Q: The target is a transcriptional repressor from a Candidatus Woesearchaeota archaeon, possibly just one domain of it.

Target sequence: MITTKKKRNTLQKTKILEYLHSVHTHPTAEVVYENIKKKIPMISLGTVYRILNALADDNEIIKLEVNGEFRYDANNCGHIHLICTKCGIISDREMNKKLDLNFSDFSVHCFSLIIKGTCKKCSRRVK

Starting minibinder: QRRLFELDIEISPALDPELQRMLRNYRHVLEVAERHGAEDDPEANAFLLEMKADIERRRARLEAQ

The predicted pose of the binder on its target:
Amino acid sequence: MITTKKKRNTLQKTKILEYLHSVHTHPTAEVVYENIKKKIPMISLGTVYRILNALADDNEIIKLEVNGEFRYDANNCGHIHLICTKCGIISDREMNKKLDLNFSDFSVHCFSLIIKGTCKKCSRRVK
Amino acid sequence: QRRLFELDIEISPALDPELQRMLRNYRHVLEVAERHGAEDDPEANAFLLEMKADIERRRARLEAQ
């Protein structure tokens, strides 16, 4: 039997995942909280942080660090994340080059690449 | 009370890079909690205390080296 607290936490997790799957904006925990609170007004900020961290720890989402701030993405399999360290913009790319991910002693389900650099816009502004 | 969450560490380029990142994230979460009036949210407070403890543990490890 699922307790009332466990049933509530499952709903909160489901709504957070639904939101993250519906966007490609790489939201912060605050943005997630603001959007989920519209659907679950009683949700606490602490619950949102704990659910996001648990989802990242379980590899259901990816947690990206940009300039000391964490961003979250549910659409992380087979993608490249380009992070500008100057402005913090995150750009997603499809892998257009073949990687040899065939390992005789390991079954690959998912991969993600995080590449940090400087976007073209910031390169033009930097002397 | 906000004094419970105070740290006596200033962020600077000379500080350990991981400690810098941890401190920035901690201060960001504190700012978010303040903006949303979450000072009496026990889950937010517990999360902040865990972050503070992680920062203190890393500082202690670096000082022991």
């Amino acid at each position: 039997m699922i307790t009332t607290k466990k049933k509530r936490n499952t709903l909160q997790k489901t709504k957070i995942l639904e939101y993250l799957h519906s966007v490609h904006t790489h939201p912060t925990a605050e943005v997630v909280y603001e959007n989920i609170k519209k659907k679950i007004p009683m949700i606490s900020l602490g619950t949102v942080y704990r659910i996001l961290n648990a989802l990242a720890d379980d590899n259901e989402i990816i947690k990206l660090e940009v300039n000391g701030e964490f961003r979250y993405d549910a659409n992380n399999c087979g993608h490249i994340h380009l992070i500008c360290t100057k402005c913090g913009i995150i750009s997603d790319r499809e892998m257009n080059k073949k990687l040899d991910l065939n390992f005789s002693d390991f079954s690959v389900h998912c991969f993600s690449l995080i590449i940090k650099g400087t976007c073209k816009k910031c390169s033009r502004r930097v002397k | 009370q906000r004094r419970l969450f105070e740290l006596d560490i200033e962020i600077s380029p000379a500080l350990d890079p991981e400690l810098q990142r941890m401190l920035r994230n901690y201060r960001h979460v504190l700012e978010v909690a303040e903006r949303h009036g979450a000072e009496d949210d026990p889950e937010a407070n517990a999360f902040l205390l865990e972050m503070k403890a992680d920062i203190e543990r890393r500082r202690a490890r670096l000082e022991a080296q």

A: All structures and outcomes here are computed, so every statement about binding is a prediction rather than a measurement.

Q: The first trial is E10P, in a loop of the binder. What happens?

A: It comes out level with the starting design in the prediction. Neither Glu10 nor the proline makes steady contact with the target, and the loop seems to accept the stiffer residue. The start remains the template, the design on which the next mutation is made.

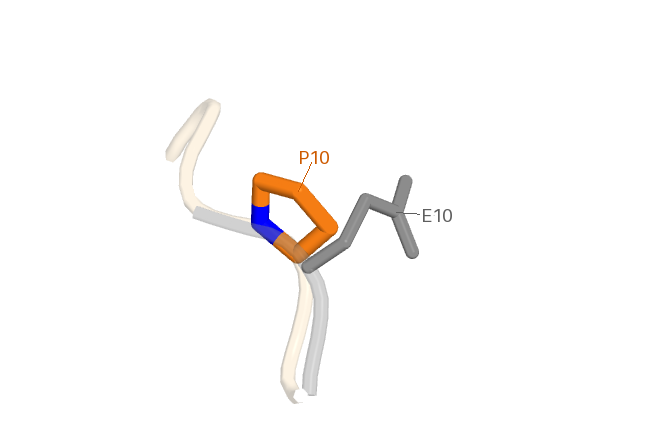
E10P, with the old side chain gray and the new one orange; target residues, blue in these close-ups, are too distant to appear here. Dashes in these pictures mark polar contacts in a single prediction; only those that persist from model to model count as bonds in the text.

Q: What about V29A, in the binder's first helix?

A: That falls far behind in the prediction. Val29 rests against the target's Tyr49, and with alanine no reliable binding arrangement emerges. Trimming the branched side chain probably takes away nonpolar surface that the tyrosine ring needs.

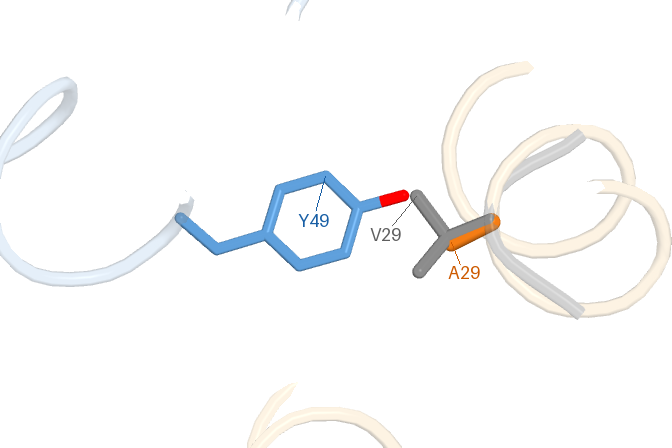
V29A beside the target's Tyr49.

Q: And F47H, in the second helix?

A: The prediction puts it far behind. The binder's Phe47 lies against the target's Tyr49 and Asn53, whereas the histidine variant cannot be placed with confidence. Histidine keeps a ring, but a smaller, more polar one, which may cover this patch poorly.

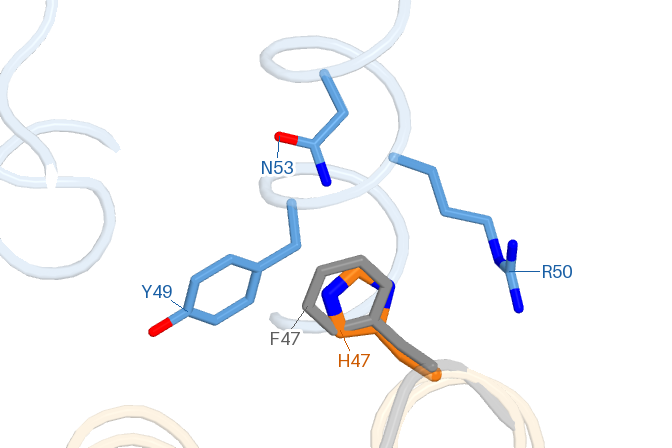
F47H laid onto the template's pose, with the target's Tyr49, Arg50 and Asn53.

Q: How does D41N fare, in the loop between the helices?

A: It comes out far behind, with no dependable modelled complex. The binder's Asp41 hydrogen-bonds to the backbone of the target's Leu45 and Gly46, at the start of a helix. Exposed backbone NH groups at such a site suit a negative charge, so the neutral amide is probably a weak substitute despite its similar shape.

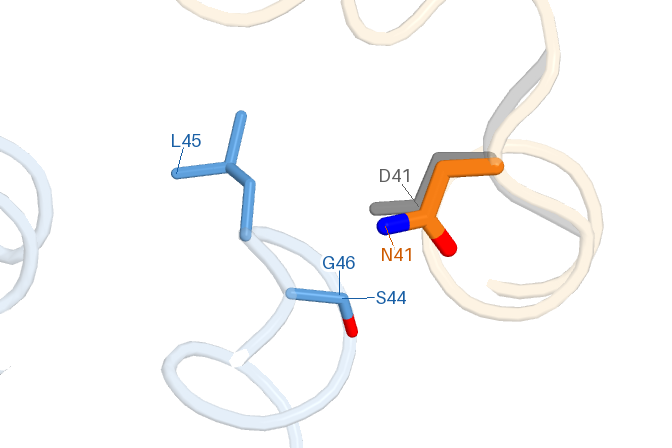
D41N laid onto the template's pose, with the target's Ser44, Leu45 and Gly46.

Q: What does N25M do in the first helix?

A: It lands behind the template in the prediction. Methionine leans on the target's Phe70 just as Asn25 does, so the contacts don't explain the drop.

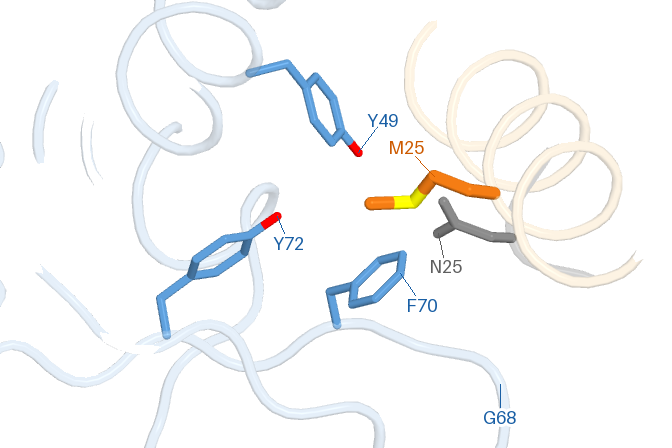
N25M with the target's Tyr49, Gly68, Phe70 and Tyr72.

Q: And R21Y, one turn earlier?

A: This one comes out behind in the prediction. The binder's Arg21 lies along the target's Glu65 and forms a salt bridge with it. Tyrosine touches Glu65 and reaches the target's Phe70 as well, but apparently gains too little from keeping a bulky side chain there without the charge.

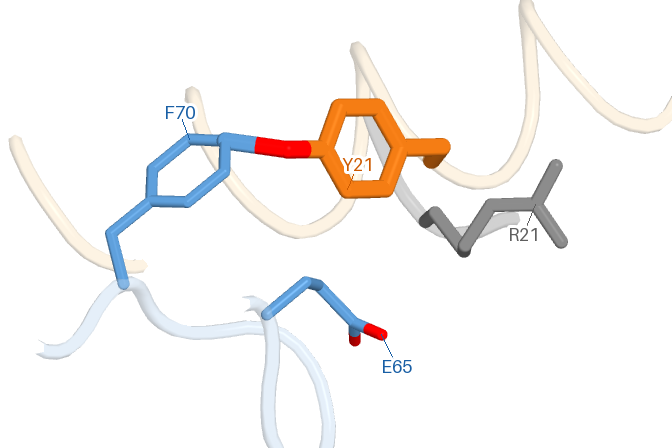
R21Y with the target's Glu65 and Phe70.

Q: What about R21S at the same position?

A: Serine comes out ahead in the prediction, and this design becomes the template. The salt bridge goes, and Ser21 only grazes the target's Glu65 and Gly68. The binder's Glu43 also loses a hydrogen bond to the backbone of the target's Thr47. Those losses don't explain a gain, though a small side chain may let the helix settle more comfortably than arginine or tyrosine does.

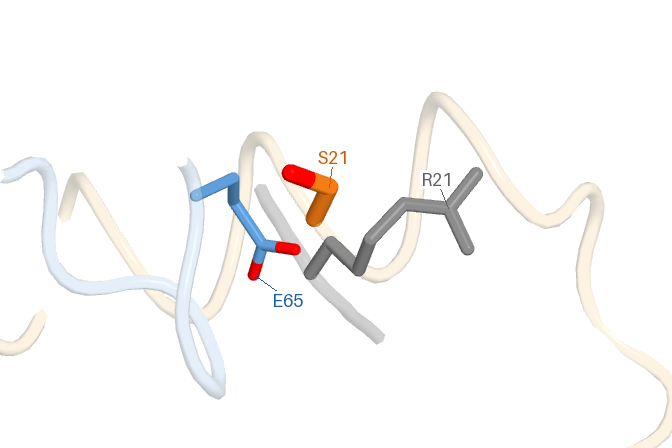
R21S beside the target's Glu65.

Q: With Ser21 in place, how does N25H do?

A: The prediction has it about even, so it is not kept. In this template, Asn25 touches the target's Phe70 and forms a backbone-to-backbone hydrogen bond with Gly68. Histidine also touches Phe70 and bonds to the Gly68 backbone, although the binder's Arg24 slips off that glycine.

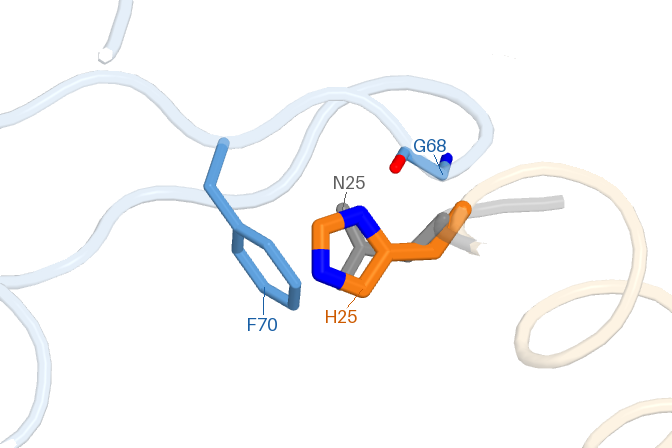
N25H with the target's Gly68 and Phe70.

Q: Next is A33V, further along the first helix.

A: It draws level in the prediction, and the template stays. Like Ala33, the larger valine only brushes the target's Leu45. The binder's Glu43 regains its bond to the target's Thr47 backbone, to no evident benefit.

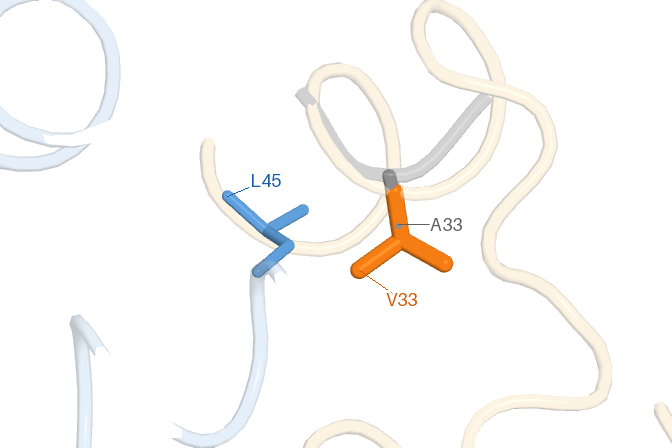
A33V near the target's Leu45.

Q: What comes of H28E, in the middle of that helix?

A: It moves ahead in the prediction and is carried forward. His28 rests on the target's Glu69. Glutamate instead hydrogen-bonds to the target's Tyr49 and the backbone of Phe70, and lies against Phe70 too. A carboxylate is a good acceptor for a tyrosine hydroxyl and a backbone NH, which plausibly explains the gain. Elsewhere, the binder's Arg24 leaves Gly68 for a salt bridge with the target's Glu65, and its Phe47 picks up the target's Arg50.

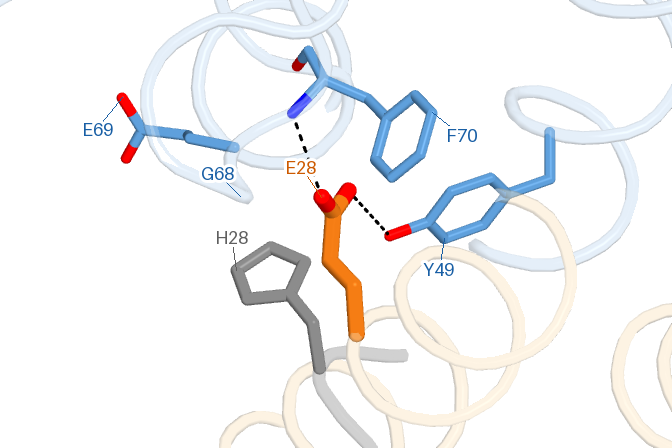
H28E with the target's Tyr49, Gly68, Glu69 and Phe70.

Q: On the template with Ser21 and Glu28, what does H36M do, near the end of the first helix?

A: It drops far behind, and the prediction yields no trustworthy complex. The binder's His36 hydrogen-bonds to the target's Glu30 and nestles against Glu30, Tyr33 and Glu34. Methionine offers neither a flat ring nor a hydrogen-bond donor, and this acidic, aromatic patch probably favors both.

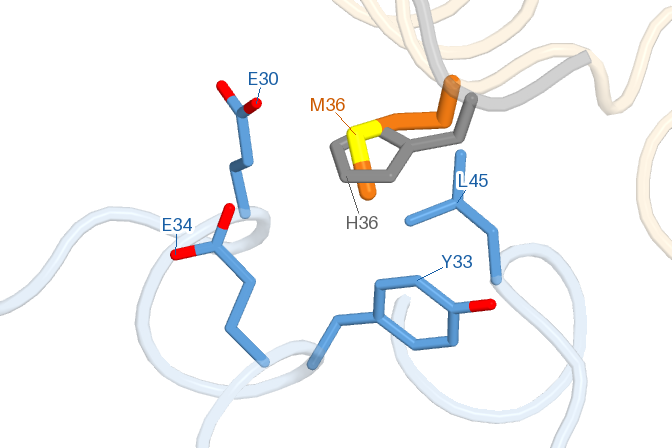
H36M with the target's Glu30, Tyr33, Glu34 and Leu45.

Q: And N25F, back in the middle of the helix?

A: The predicted result is a tie, so Asn25 stays. Phenylalanine keeps the contact with the target's Phe70 and extends to its Tyr49 and Lys63. However, the binder's Glu28 loses its hold on Phe70, backbone bond included, so gains and losses may cancel.

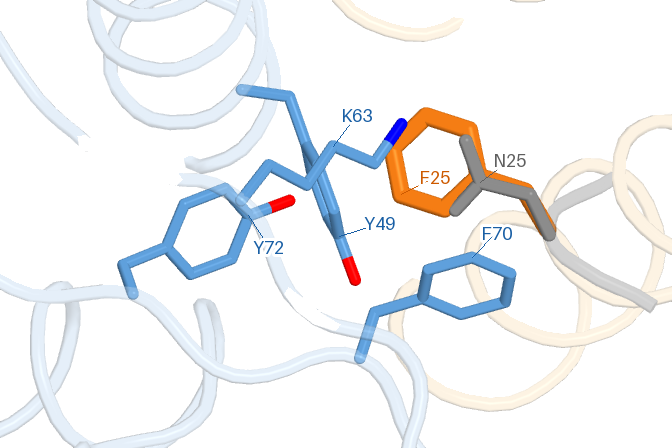
N25F with the target's Tyr49, Lys63, Phe70 and Tyr72.

Q: How about E43D, in the second helix?

A: It comes out neither ahead nor behind in the prediction and is set aside. The binder's Glu43 touches the target's Gly46 and forms a salt bridge with Arg50, while the shorter aspartate touches and hydrogen-bonds to the target's Ser44. The binder also loses contacts from Ala38 to Leu45, Asp41 to the Gly46 backbone, and Phe47 to Asn53. This region seems to tolerate some rearrangement.

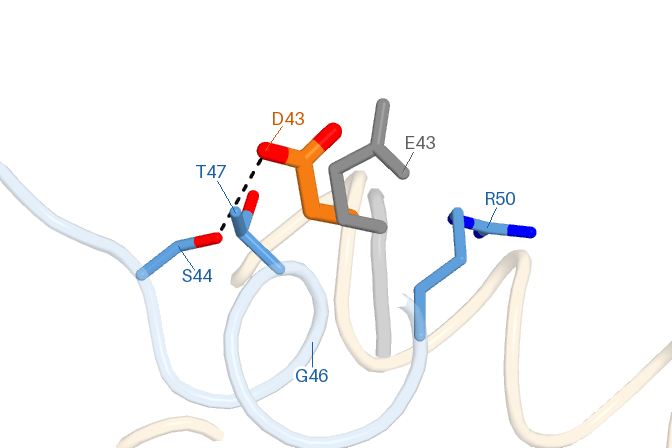
E43D with the target's Ser44, Gly46, Thr47 and Arg50.

Q: What is the outcome of R24H, in the first helix?

A: Histidine ends up far behind in the prediction. It gives up Arg24's salt bridge to the target's Glu65 and only skims Gly68, presumably lacking arginine's reach and steady charge. The binder's Glu28 also loses its bonds and packing with the target's Tyr49 and Phe70. New hydrogen bonds from the binder's Glu43 to the target's Ser44 and Thr47 don't compensate.

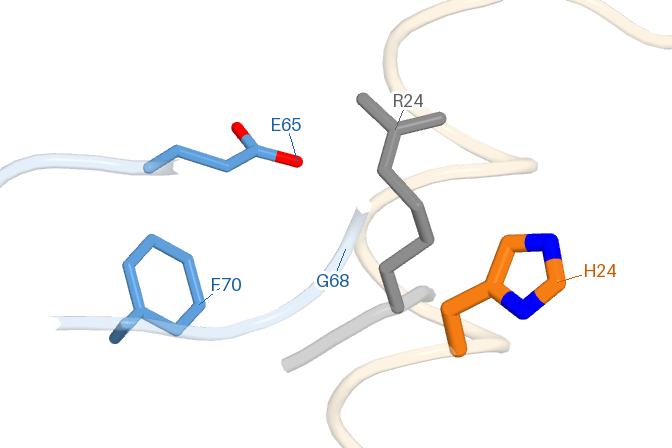
R24H with the target's Glu65, Gly68 and Phe70.

Q: And S21N, a turn before it?

A: The prediction leaves it far behind the template. With Glu28 present, Ser21 hydrogen-bonds to the target's Glu65, but asparagine makes only glancing contact with Glu65 and Phe70. Glu28 again comes away from Tyr49 and Phe70, while the binder's Arg24 meets the target's Gly68 and its Glu43 bonds to Ser44 and Thr47. Even a modestly larger side chain may shift this end of the helix, which fits serine outdoing arginine and tyrosine.

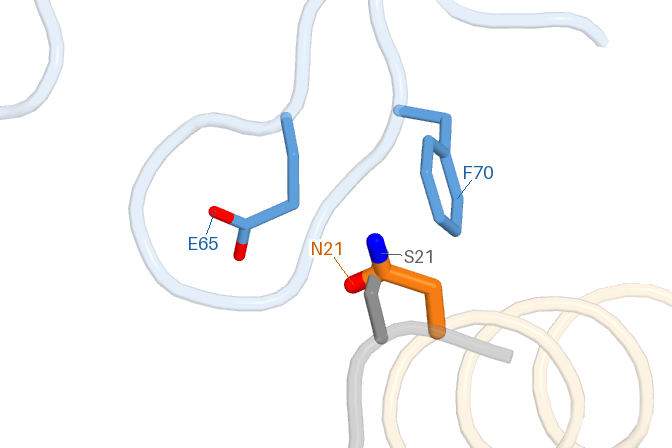
S21N with the target's Glu65 and Phe70.

Q: What does A38E do in the connecting loop?

A: It keeps pace with the template in the prediction, without replacing it. Glutamate retains Ala38's contact with the target's Leu45 and adds a hydrogen bond to its Tyr33. That bond may be worth little if water can supply much the same.

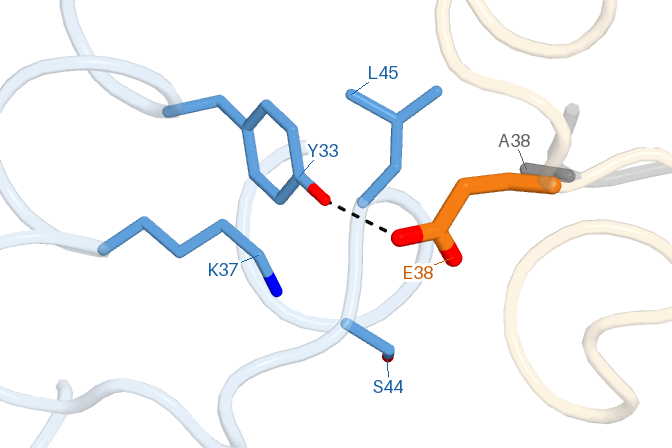
A38E with the target's Tyr33, Lys37, Ser44 and Leu45.

Q: How does N25D compare?

A: The two finish about even in the prediction, and Asn25 is retained. Aspartate still touches the target's Phe70 and adds a salt bridge to its Lys63, but the binder's Glu28 loses its hydrogen bond to the target's Tyr49. As with phenylalanine, a gain here seems to be offset at Glu28.

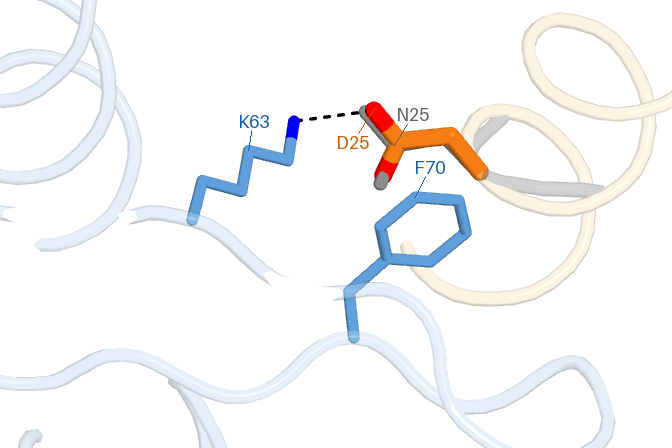
N25D with the target's Lys63 and Phe70.

Q: And E63Q, near the end of the second helix?

A: The prediction is essentially unchanged, and so is the template. Neither the binder's Glu63 nor the glutamine steadily touches the target. The binder's Ala38 loses contact with the target's Leu45 at no apparent cost.

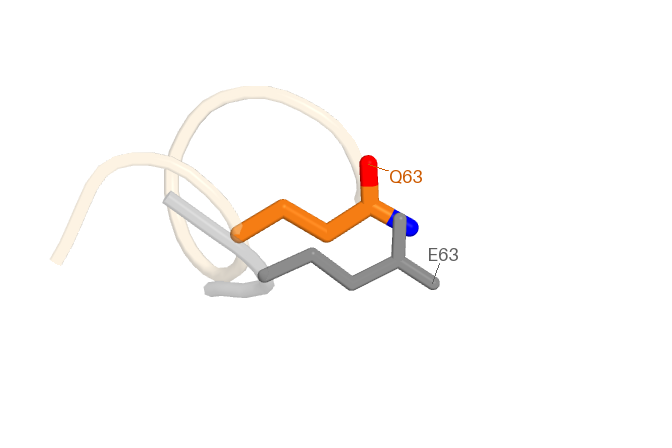
E63Q, with no target residue close enough to be drawn.

Q: Which design is best overall?

A: The one carrying R21S and H28E. It comes out far ahead of the start in the prediction, with a confidently modelled interface.

Final sequence: QRRLFELDIEISPALDPELQSMLRNYREVLEVAERHGAEDDPEANAFLLEMKADIERRRARLEAQ

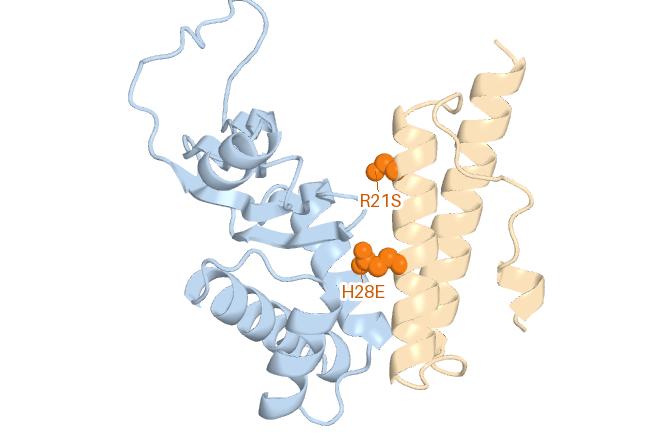
The final complex, with the target pale blue, the binder pale orange and the side chains that differ from the start as orange spheres.

Q: So what does this target want from a binder?

A: Around the target's Tyr49, the predictions favor nonpolar cover from the binder's Val29 and Phe47, plus Glu28 to bond with that tyrosine and the Phe70 backbone. Near the target's Glu65, they favor a small serine at binder position 21 and a long, positive arginine at 24. They also favor His36 against the target's Glu30, Tyr33 and Glu34, and a charged Asp41 facing the backbone at Gly46.

The binder's Val32 packs against the target's Glu30 and Leu45, and its Arg35 and Glu50 form salt bridges with the target's Glu30 and Arg50 respectively, though none of these is tested by mutation. Binder positions 10, 33, 38, 43 and 63 tolerate the changes tried, and 25 accepts histidine, phenylalanine or aspartate, with methionine falling behind on the starting design.

The predictions argue against enlarging Ser21, shrinking Val29, neutralizing Asp41, putting histidine at 24 or 47, or replacing His36 with methionine. An added contact is not enough by itself, especially when it displaces a neighbor's.